# A nanobody against an ASCH domain-containing protein

The starting design was a nanobody (VHH) seated against an aromatic loop and a basic patch on an ASCH domain-containing protein from Candidatus Yanofskybacteria. All structures here were modelled, and every effect on binding is a prediction drawn from them, not a measurement.

Target: MKRLNFVDEALIPIILGKKRITIRKYREGSHDVTFAQILRAEFPCGLGLLIRVTNTPDKTPLKMLSQDTLERDGYANHEEALADLKNFYPYLTMESDVIAISFEPLGYSISFEDQPLIDARDVAFPAW

Starting binder: EVQLVESGGGLVQAGGSLRLSCVASGIDISNDELAWYRQPPGNERDWVATIYGSDTYYADSVKGRFTVSRDNAKNTLYLQMNSLEPEDTATYYCWDYDNLIWGQGTLVTVSS

Predicted structure:
């Protein structure tokens, strides 16, 4: 099963429906996902969540992403998205190709690596 | 065991040159995106250079002085460092974006 890595802070926005797009640096042969494909969203804490791809992702210059795409990832603007990507790829620019993957969580299922999926209702929601 | 091992660090006078190597074992890095980072004493790791396919990228502070390259037959990443300055003093690490692994680091000290 193909995996996508997320920061731990993305888990709650995904579960709540606030985050439905992830924008990644385009690399040939990387993030080659297709419509309706099921992926495992992975988090550094060891949790995983099943998601379904809801678009046909294609490479696009970062500057050409729509405001709606940026907001559905969780960015206010292109500069915010670029700053975040540069944490991993400091050489990126507004002209760099990215890929926007649209997705939905599958029944809020959460699992640990090498463990059966755990229903999201069984995971303690943070008190904050 | 999968690992990256840097070598070639040492003490060098300002204006001198060094060539660093990063040898991979247990994985094939031929198609990977690879980078050099450095950590100056008492500071955080800073990006130095990246190679992916035929494309190379450099931090502004090293452009024109450093050259990143690879030899796929030897499963090795290189950093040629010329015109070294005291501010280049750091522990240098290689990084593999595809396998998400760091090397152990090699110390470069540039004396004035």
């Amino acid at each position: 099963m193909k995996r996508l890595n997320f920061v731990d802070e993305a888990l709650i926005p995904i579960i709540l429906g606030k985050k439905r797009i992830t924008i990644r640096k385009y690399r040939e042969g990387s993030h080659d996902v297709t419509f309706a494909q099921i992926l495992r969203a992975e988090f550094p804490c060891g949790l995983g969540l099943l998601i379904r791809v809801t678009n046909t992702p294609d490479k696009t210059p970062l500057k050409m992403l729509s405001q709606d795409t940026l907001e559905r990832d969780g960015y206010a603007n292109h500069e915010e998205a670029l700053a975040d990507l540069k944490n991993f790829y400091p050489y990126l620019t507004m002209e760099s190709d990215v890929i926007a993957i649209s997705f939905e969580p599958l029944g809020y299922s959460i699992s640990f690596e090498d463990q059966p999926l755990i229903d999201a209702r069984d995971v303690a929601f943070p008190a904050w | 065991e999968v690992q990256l091992v840097e070598s070639g660090g040492g003490l060098v006078q300002a204006g001198g040159s060094l060539r660093l190597s990063c040898v991979a074992s247990g994985i094939d890095i031929s198609n990977d995106e690879l980078a050099w980072y450095r950590q100056p004493p008492g500071n955080e790791r800073d990006w130095v250079a990246t190679i992916y396919g035929s494309d190379t990228y450099y931090a502004d502070s090293v452009k024109g002085r450093f050259t990143v390259s690879r030899d796929n037959a030897k499963n090795t990443l290189y950093l040629q460092m010329n015109s070294l300055e005291p501010e280049d003093t750091a522990t240098y690490y290689c990084w593999d974006y595809d396998n998400l692994i760091w090397g152990q680091g090699t110390l470069v000290t540039v004396s004035s």

Numbering runs sequentially along each chain rather than by an antibody scheme. The binder's Glu33, in CDR1, formed salt bridges with target Lys25 and Arg27, lay against Tyr89 and hydrogen-bonded to Tyr91. Framework Trp47 covered target Pro90 and Tyr91. From CDR2, Thr50 and Tyr57 also met target Tyr91, while Tyr52 leaned on target Arg27. In CDR3, Asp98 paired with that arginine, and Tyr97 rested on target Tyr89 and hydrogen-bonded to the backbone of Phe88. Each mutant was compared with the template, the best design up to that point.

## 1. Y97P

The predicted effect of Y97P on target engagement was neutral, and the template was retained. Proline kept the contact with target Tyr89 but lost the hydrogen bond to Phe88. The binder shifted, bringing its Glu33 against target Tyr91 and letting its Asp98 hydrogen-bond to target Asn5 and Tyr89, which may have offset the loss.

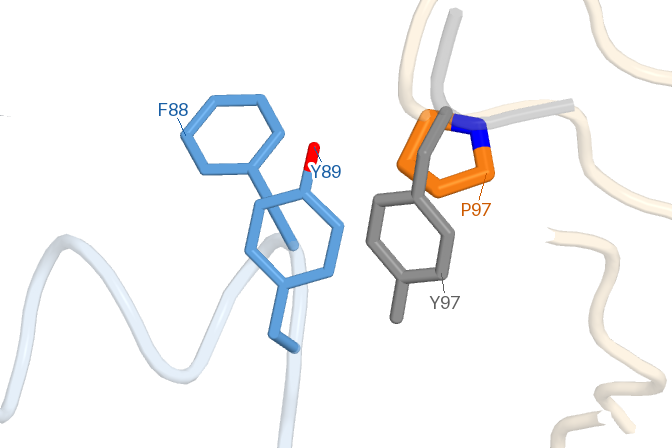
Y97P beside target Phe88 and Tyr89, with the old binder overlaid on the new pose (old side chain gray, new orange, target blue). Dashes in these pictures mark polar contacts in a single prediction; the discussion ignores those that don't recur across predictions.

## 2. Y57W

Predicted affinity for the Y57W mutant went down. The CDR2 tyrosine had rested against target Tyr91, whereas the tryptophan mutant could not be placed reliably. The larger ring may have been awkward in this template, but there were no dependable contacts to confirm it.

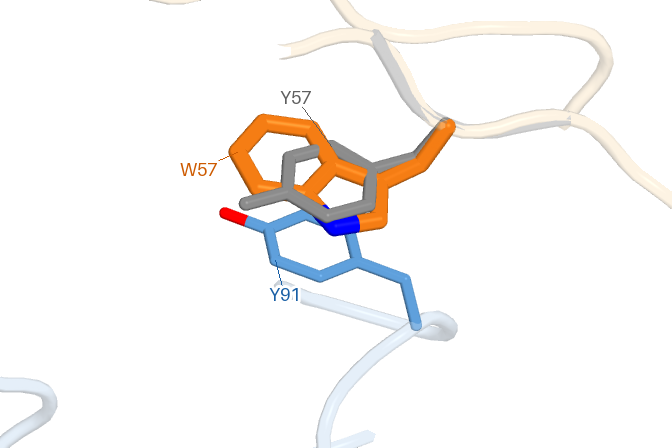
Y57W overlaid on the template's pose, near target Tyr91.

## 3. Y57A

Introducing Y57A sharply lowered predicted affinity. Alanine removed the ring that had met target Tyr91, and no well-defined binding mode remained. A methyl group was probably too short to cover the target's tyrosine.

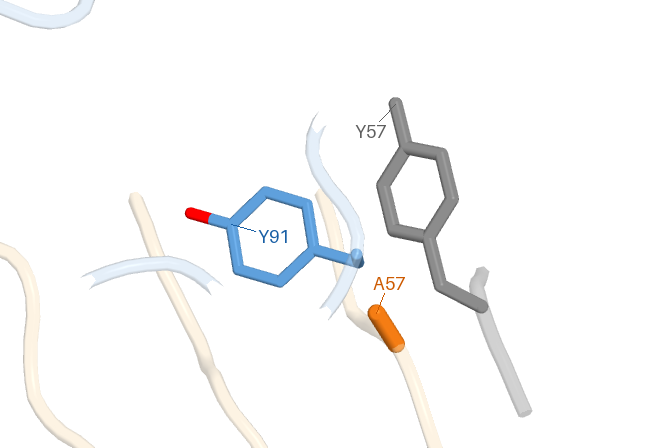
Y57A beside target Tyr91.

## 4. Y57I

Modelled engagement was reduced by Y57I, and the binder's placement was again uncertain. Isoleucine is hydrophobic but branched, so the result suggested that shape, as well as nonpolar surface, mattered beside target Tyr91. Binder Tyr57 stayed.

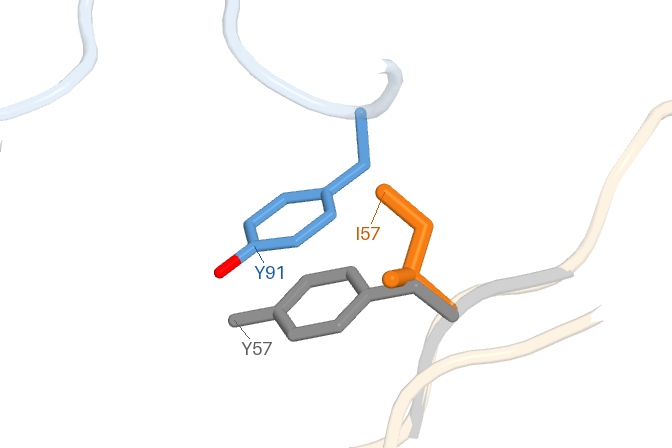
Y57I overlaid on the template's pose, near target Tyr91.

## 5. T50F and Y97Q

Predicted affinity for the mutant carrying T50F and Y97Q fell steeply, and its pose was unreliable. A bulky ring replaced the small threonine next to target Tyr91, while a flexible amide replaced the ring lying on target Tyr89. Crowding, lost packing or both could have been responsible.

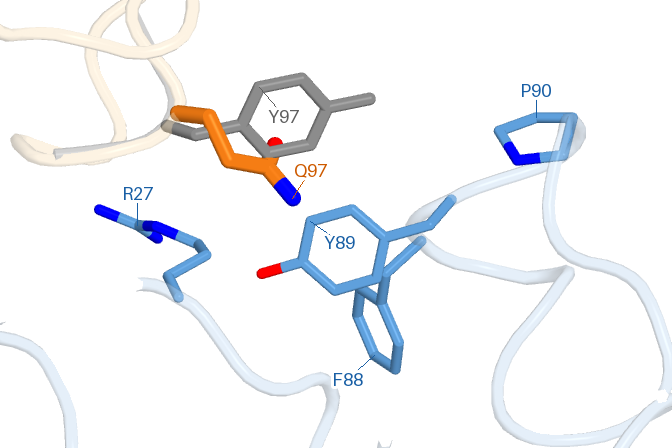
Y97Q overlaid on the template's pose, with target Arg27, Phe88, Tyr89 and Pro90.

## 6. Y97V

Introducing Y97V raised predicted affinity, and this mutant became the template. Valine gave up the hydrogen bond to the target backbone but nestled against both Phe88 and Tyr89. The binder repositioned, bringing its Trp95 and Leu100 onto target Phe88 as well. A compact hydrophobic residue apparently let CDR3 close around that ring, outweighing the lost bond.

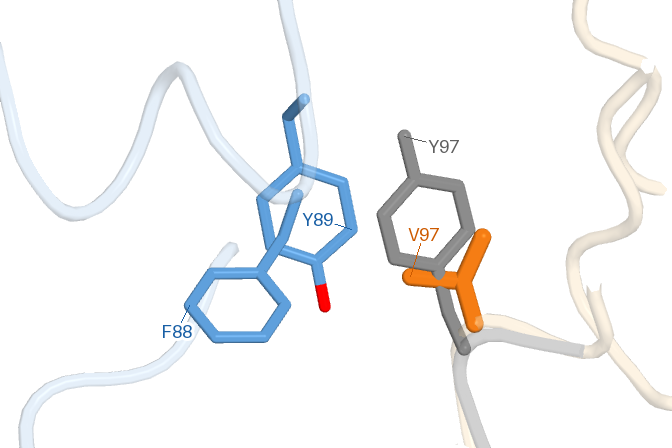
Y97V beside target Phe88 and Tyr89, with the old binder overlaid on the new pose.

## 7. W95F

With W95F, computed engagement was comparable to the template's, and the mutation was not kept. The smaller ring in CDR3 lost tryptophan's contact with target Phe88 and found no lasting replacement. That contact therefore seemed to contribute little.

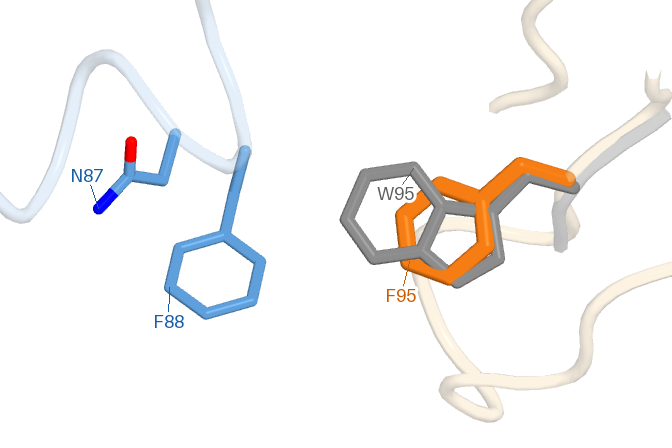
W95F near target Asn87 and Phe88.

## 8. L100F

Predicted affinity for the L100F mutant stayed about the same, so leucine remained. Where leucine had met only target Phe88, phenylalanine also reached Asn5, Phe6, Val7 and Pro44, although binder Trp95 lost its hold on target Phe88. A wider footprint did not by itself make a better design.

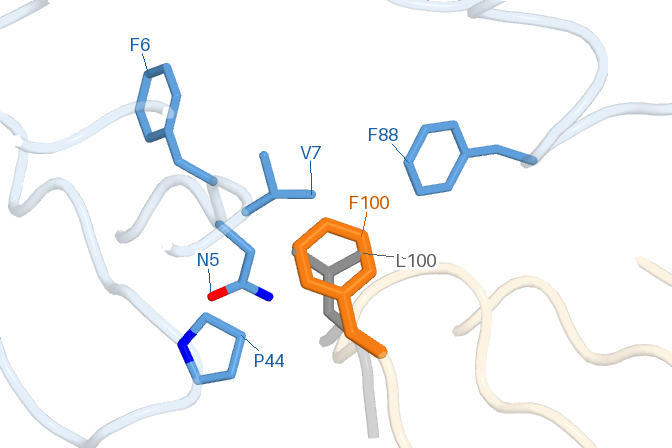
L100F among target Asn5, Phe6, Val7, Pro44 and Phe88.

## 9. T50W

Introducing T50W greatly lowered predicted affinity. Threonine had fitted against target Tyr91, and tryptophan left the binder without a credible pose. This single mutation suggested that the CDR2 site had little room for a ring, consistent with the earlier mutant containing T50F.

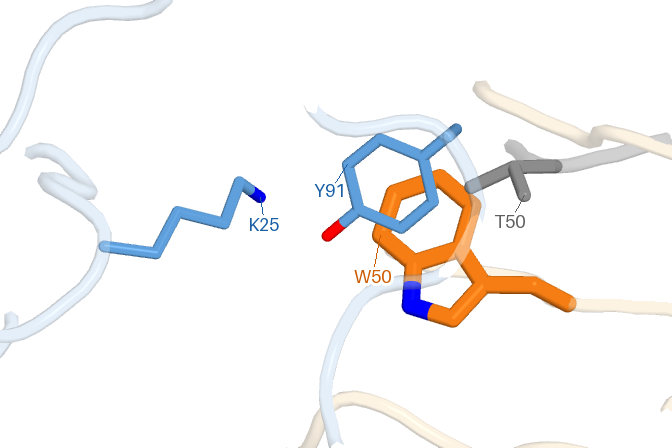
T50W near target Lys25 and Tyr91.

## 10. V97A

Modelled engagement was much reduced by V97A. Alanine only grazed target Phe88 and Tyr89, where valine had sat snugly, and the binder moved. Position 97 appeared to need enough hydrocarbon to fill the space beside these rings, so smallness alone did not explain valine's advantage.

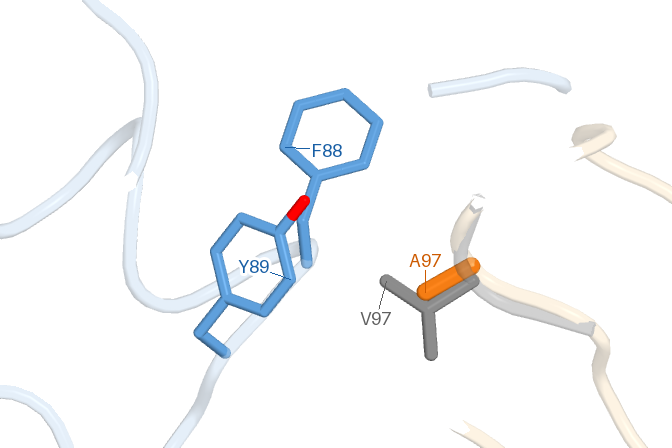
V97A beside target Phe88 and Tyr89, with the old binder overlaid on the new pose.

## 11. Y57W and N99K

Predicted affinity went up with Y57W and N99K, and both entered the template. Tryptophan lay against target Tyr91 as tyrosine had. In CDR3, lysine brushed target Asn5, where asparagine had made no persistent contact. Since Y57W alone had been unfavorable in the starting design, either the lysine or the pose adopted after Y97V may have made the difference; the contacts did not settle which.

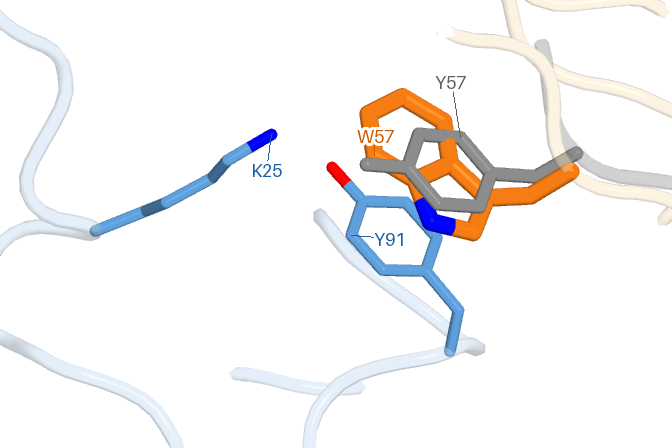
Y57W beside target Lys25 and Tyr91.

## 12. D98N and L100R

Introducing D98N and L100R lowered predicted affinity drastically and left the pose undefined. In the current template, binder Asp98 formed a salt bridge with target Arg27 and a backbone hydrogen bond to Asn5, while binder Leu100 lay among target Phe6, Val7, Pro44 and Phe88. The mutations removed the arginine's countercharge and put a positive charge at a hydrophobic patch. Either could have been costly.

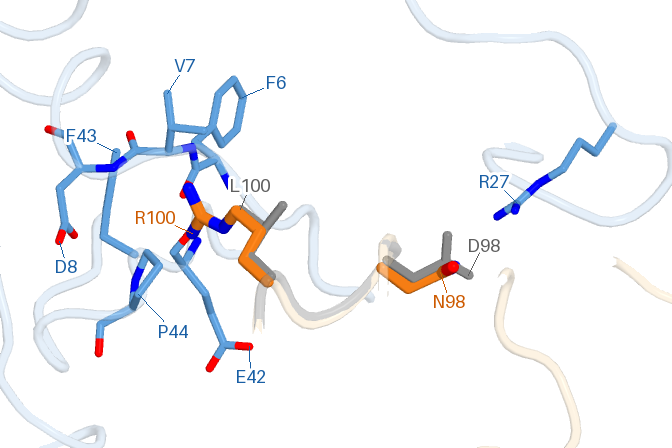
L100R and D98N overlaid on the template's pose, with target residues including Phe6, Val7, Arg27 and Pro44.

## 13. N31D

N31D left computed engagement essentially unchanged and was not adopted. Neither asparagine nor aspartate at this CDR1 position held a stable contact. Elsewhere, framework Tyr37 lost a hydrogen bond to the backbone of target Asn87, and binder Leu100 left target Phe6, at no evident cost.

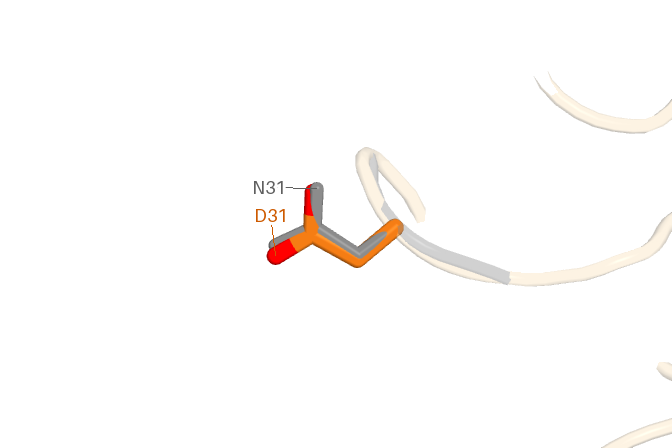
N31D, with the old binder overlaid on the new pose and no target residue near enough to draw.

## 14. V97A and L100I

Predicted affinity for the mutant carrying V97A and L100I went down. Isoleucine kept leucine's target partners and added Asn5, but alanine scarcely reached target Phe88 and Tyr89, and the bond from binder Tyr37 was lost. Given its earlier behavior alone, V97A was the likelier cause.

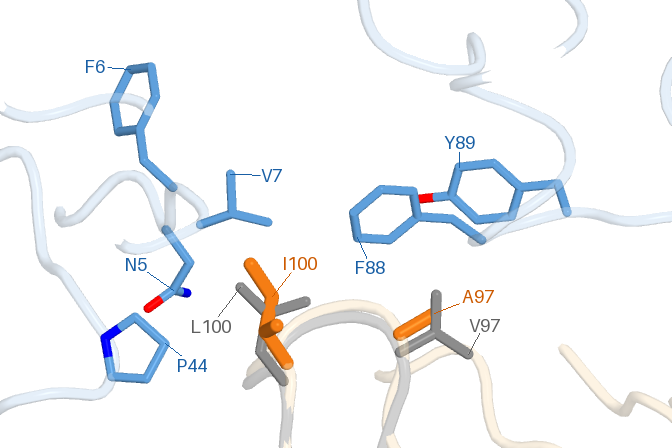
L100I and V97A among target Asn5, Phe6, Val7, Pro44, Phe88 and Tyr89.

## 15. Y52F and D98G

Introducing Y52F and D98G severely lowered predicted affinity. Phenylalanine still lay on target Arg27 and also reached Phe125. Glycine, however, lost the salt bridge to target Arg27 and the bond to Asn5, merely skimming Phe125 and Pro126. As the pose changed, binder Leu100 traded target Phe6 and Val7 for Pro126, and binder Tyr37 lost its hydrogen bond. Removal of the charged anchor was a plausible cause, though neither mutation was tested alone.

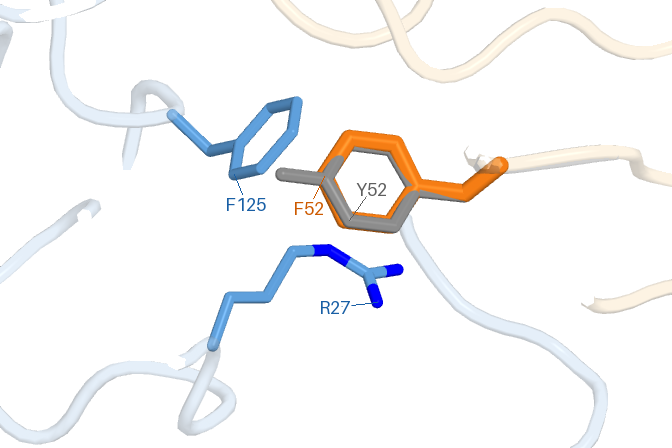
Y52F near target Arg27 and Phe125, with the old binder overlaid on the new pose.

## 16. K99Q and L100M

Modelled engagement was reduced by K99Q with L100M. Glutamine lost lysine's faint contact with target Asn5. Methionine held target Phe88 but not Phe6, Val7 or Pro44, and binder Val97 also slipped off target Phe88. An unbranched, flexible chain may have filled this patch less well than leucine, although the lost charge could also have mattered.

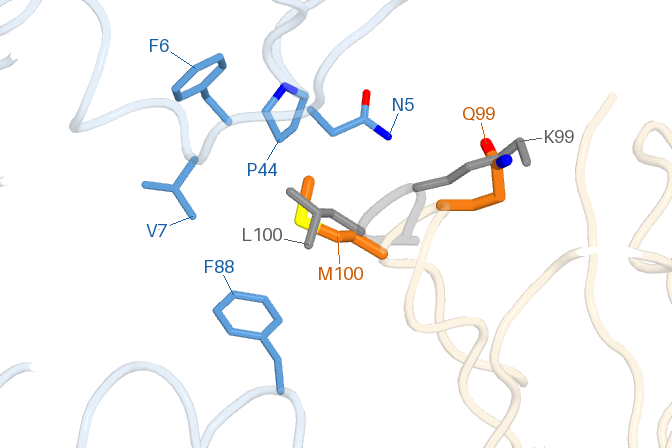
L100M and K99Q near target Asn5, Phe6, Val7, Pro44 and Phe88.

## 17. D98F and K99D

Predicted affinity dropped far below the template's with D98F and K99D. Binder Phe98 preserved the backbone hydrogen bond to target Asn5 but could not form the salt bridge with Arg27. The new aspartate, like the lysine before it, only brushed target Asn5. An acid one position along apparently could not stand in for the original.

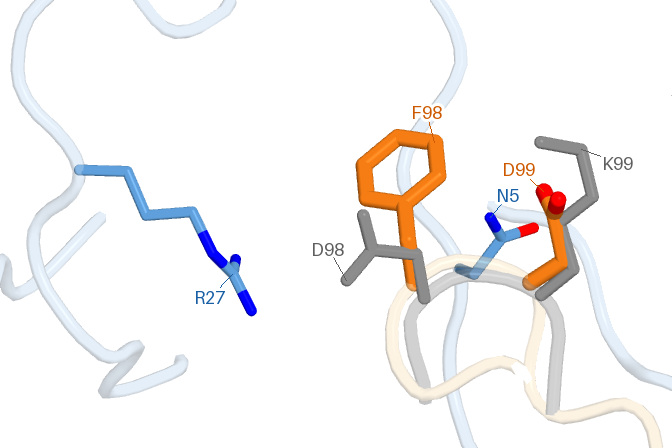
D98F and K99D near target Asn5 and Arg27.

## 18. E33I and Y52W

Introducing E33I and Y52W greatly lowered predicted affinity, and no trustworthy pose emerged. Isoleucine could reproduce neither glutamate's salt bridges with target Lys25 and Arg27 nor its hydrogen bond to Tyr91. Tryptophan meanwhile added bulk where tyrosine had met target Arg27. Their effects could not be separated.

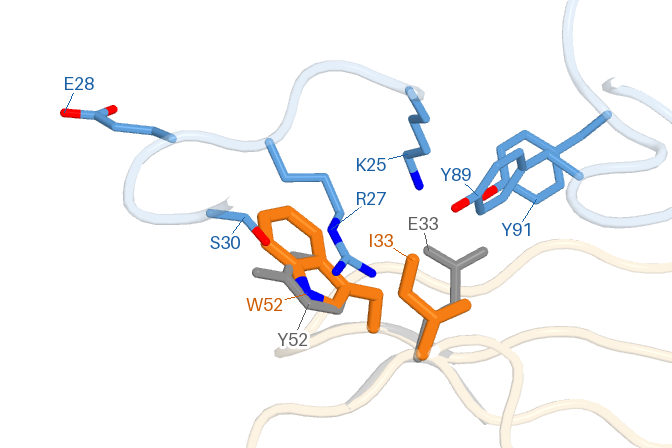
E33I and Y52W overlaid on the template's pose, with target residues including Lys25, Arg27, Tyr89 and Tyr91.

## 19. Y52G

Computed engagement was greatly improved by Y52G, which joined the template. Glycine hardly touched target Arg27, on which the tyrosine had leaned, and the arginine gained a backbone hydrogen bond from binder Asn31. Binder Glu33 lost its salt bridge to that arginine, and binder Tyr37 its bond to target Asn87. Removing the ring may have let the arginine settle against CDR1, though the contacts alone did not explain so large a gain.

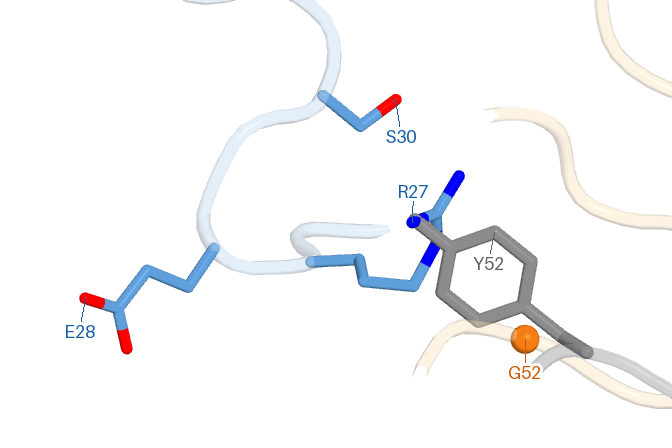
Y52G near target Arg27, Glu28 and Ser30.

## The final design and what the target favors

The best design carried Y52G, Y57W, Y97V and N99K. Its interface was modelled with confidence, and its predicted binding was far better than that of the starting design.

Final binder: EVQLVESGGGLVQAGGSLRLSCVASGIDISNDELAWYRQPPGNERDWVATIGGSDTWYADSVKGRFTVSRDNAKNTLYLQMNSLEPEDTATYYCWDVDKLIWGQGTLVTVSS

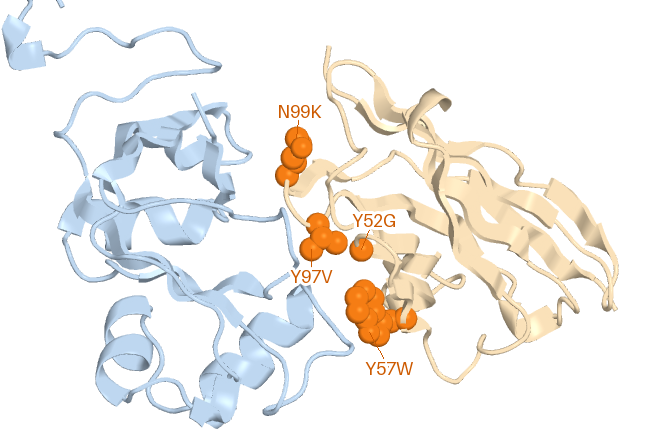
The final complex, with the target pale blue, the binder pale orange and side chains that differ from the start as orange spheres.

The predictions favored a binder that enclosed the target's aromatic stretch from Phe88 to Tyr91 with well-sized side chains. Against target Phe88 and Tyr89, binder position 97 did best with valine, ahead of tyrosine and proline and far ahead of alanine. Position 100 suited a hydrophobe such as leucine or phenylalanine, spanning target Phe88 and the patch at Phe6, Val7 and Pro44. Around target Tyr91, the favored arrangement was binder Trp47, a small Thr50 and an aromatic residue at 57, where tryptophan appeared in an improved design only alongside Val97 and Lys99.

At the basic patch, the predictions favored keeping binder Glu33 opposite target Lys25 and binder Asp98 opposite target Arg27, although these acids were only ever replaced in double mutants. Glycine at 52 was strongly preferred to tyrosine, so an existing contact was not always worth keeping. The changes to avoid were bulk at 50, loss of the ring at 57 and too little side chain at 97, along with, on the weaker evidence of paired mutations, removal of either acid and arginine or methionine at 100.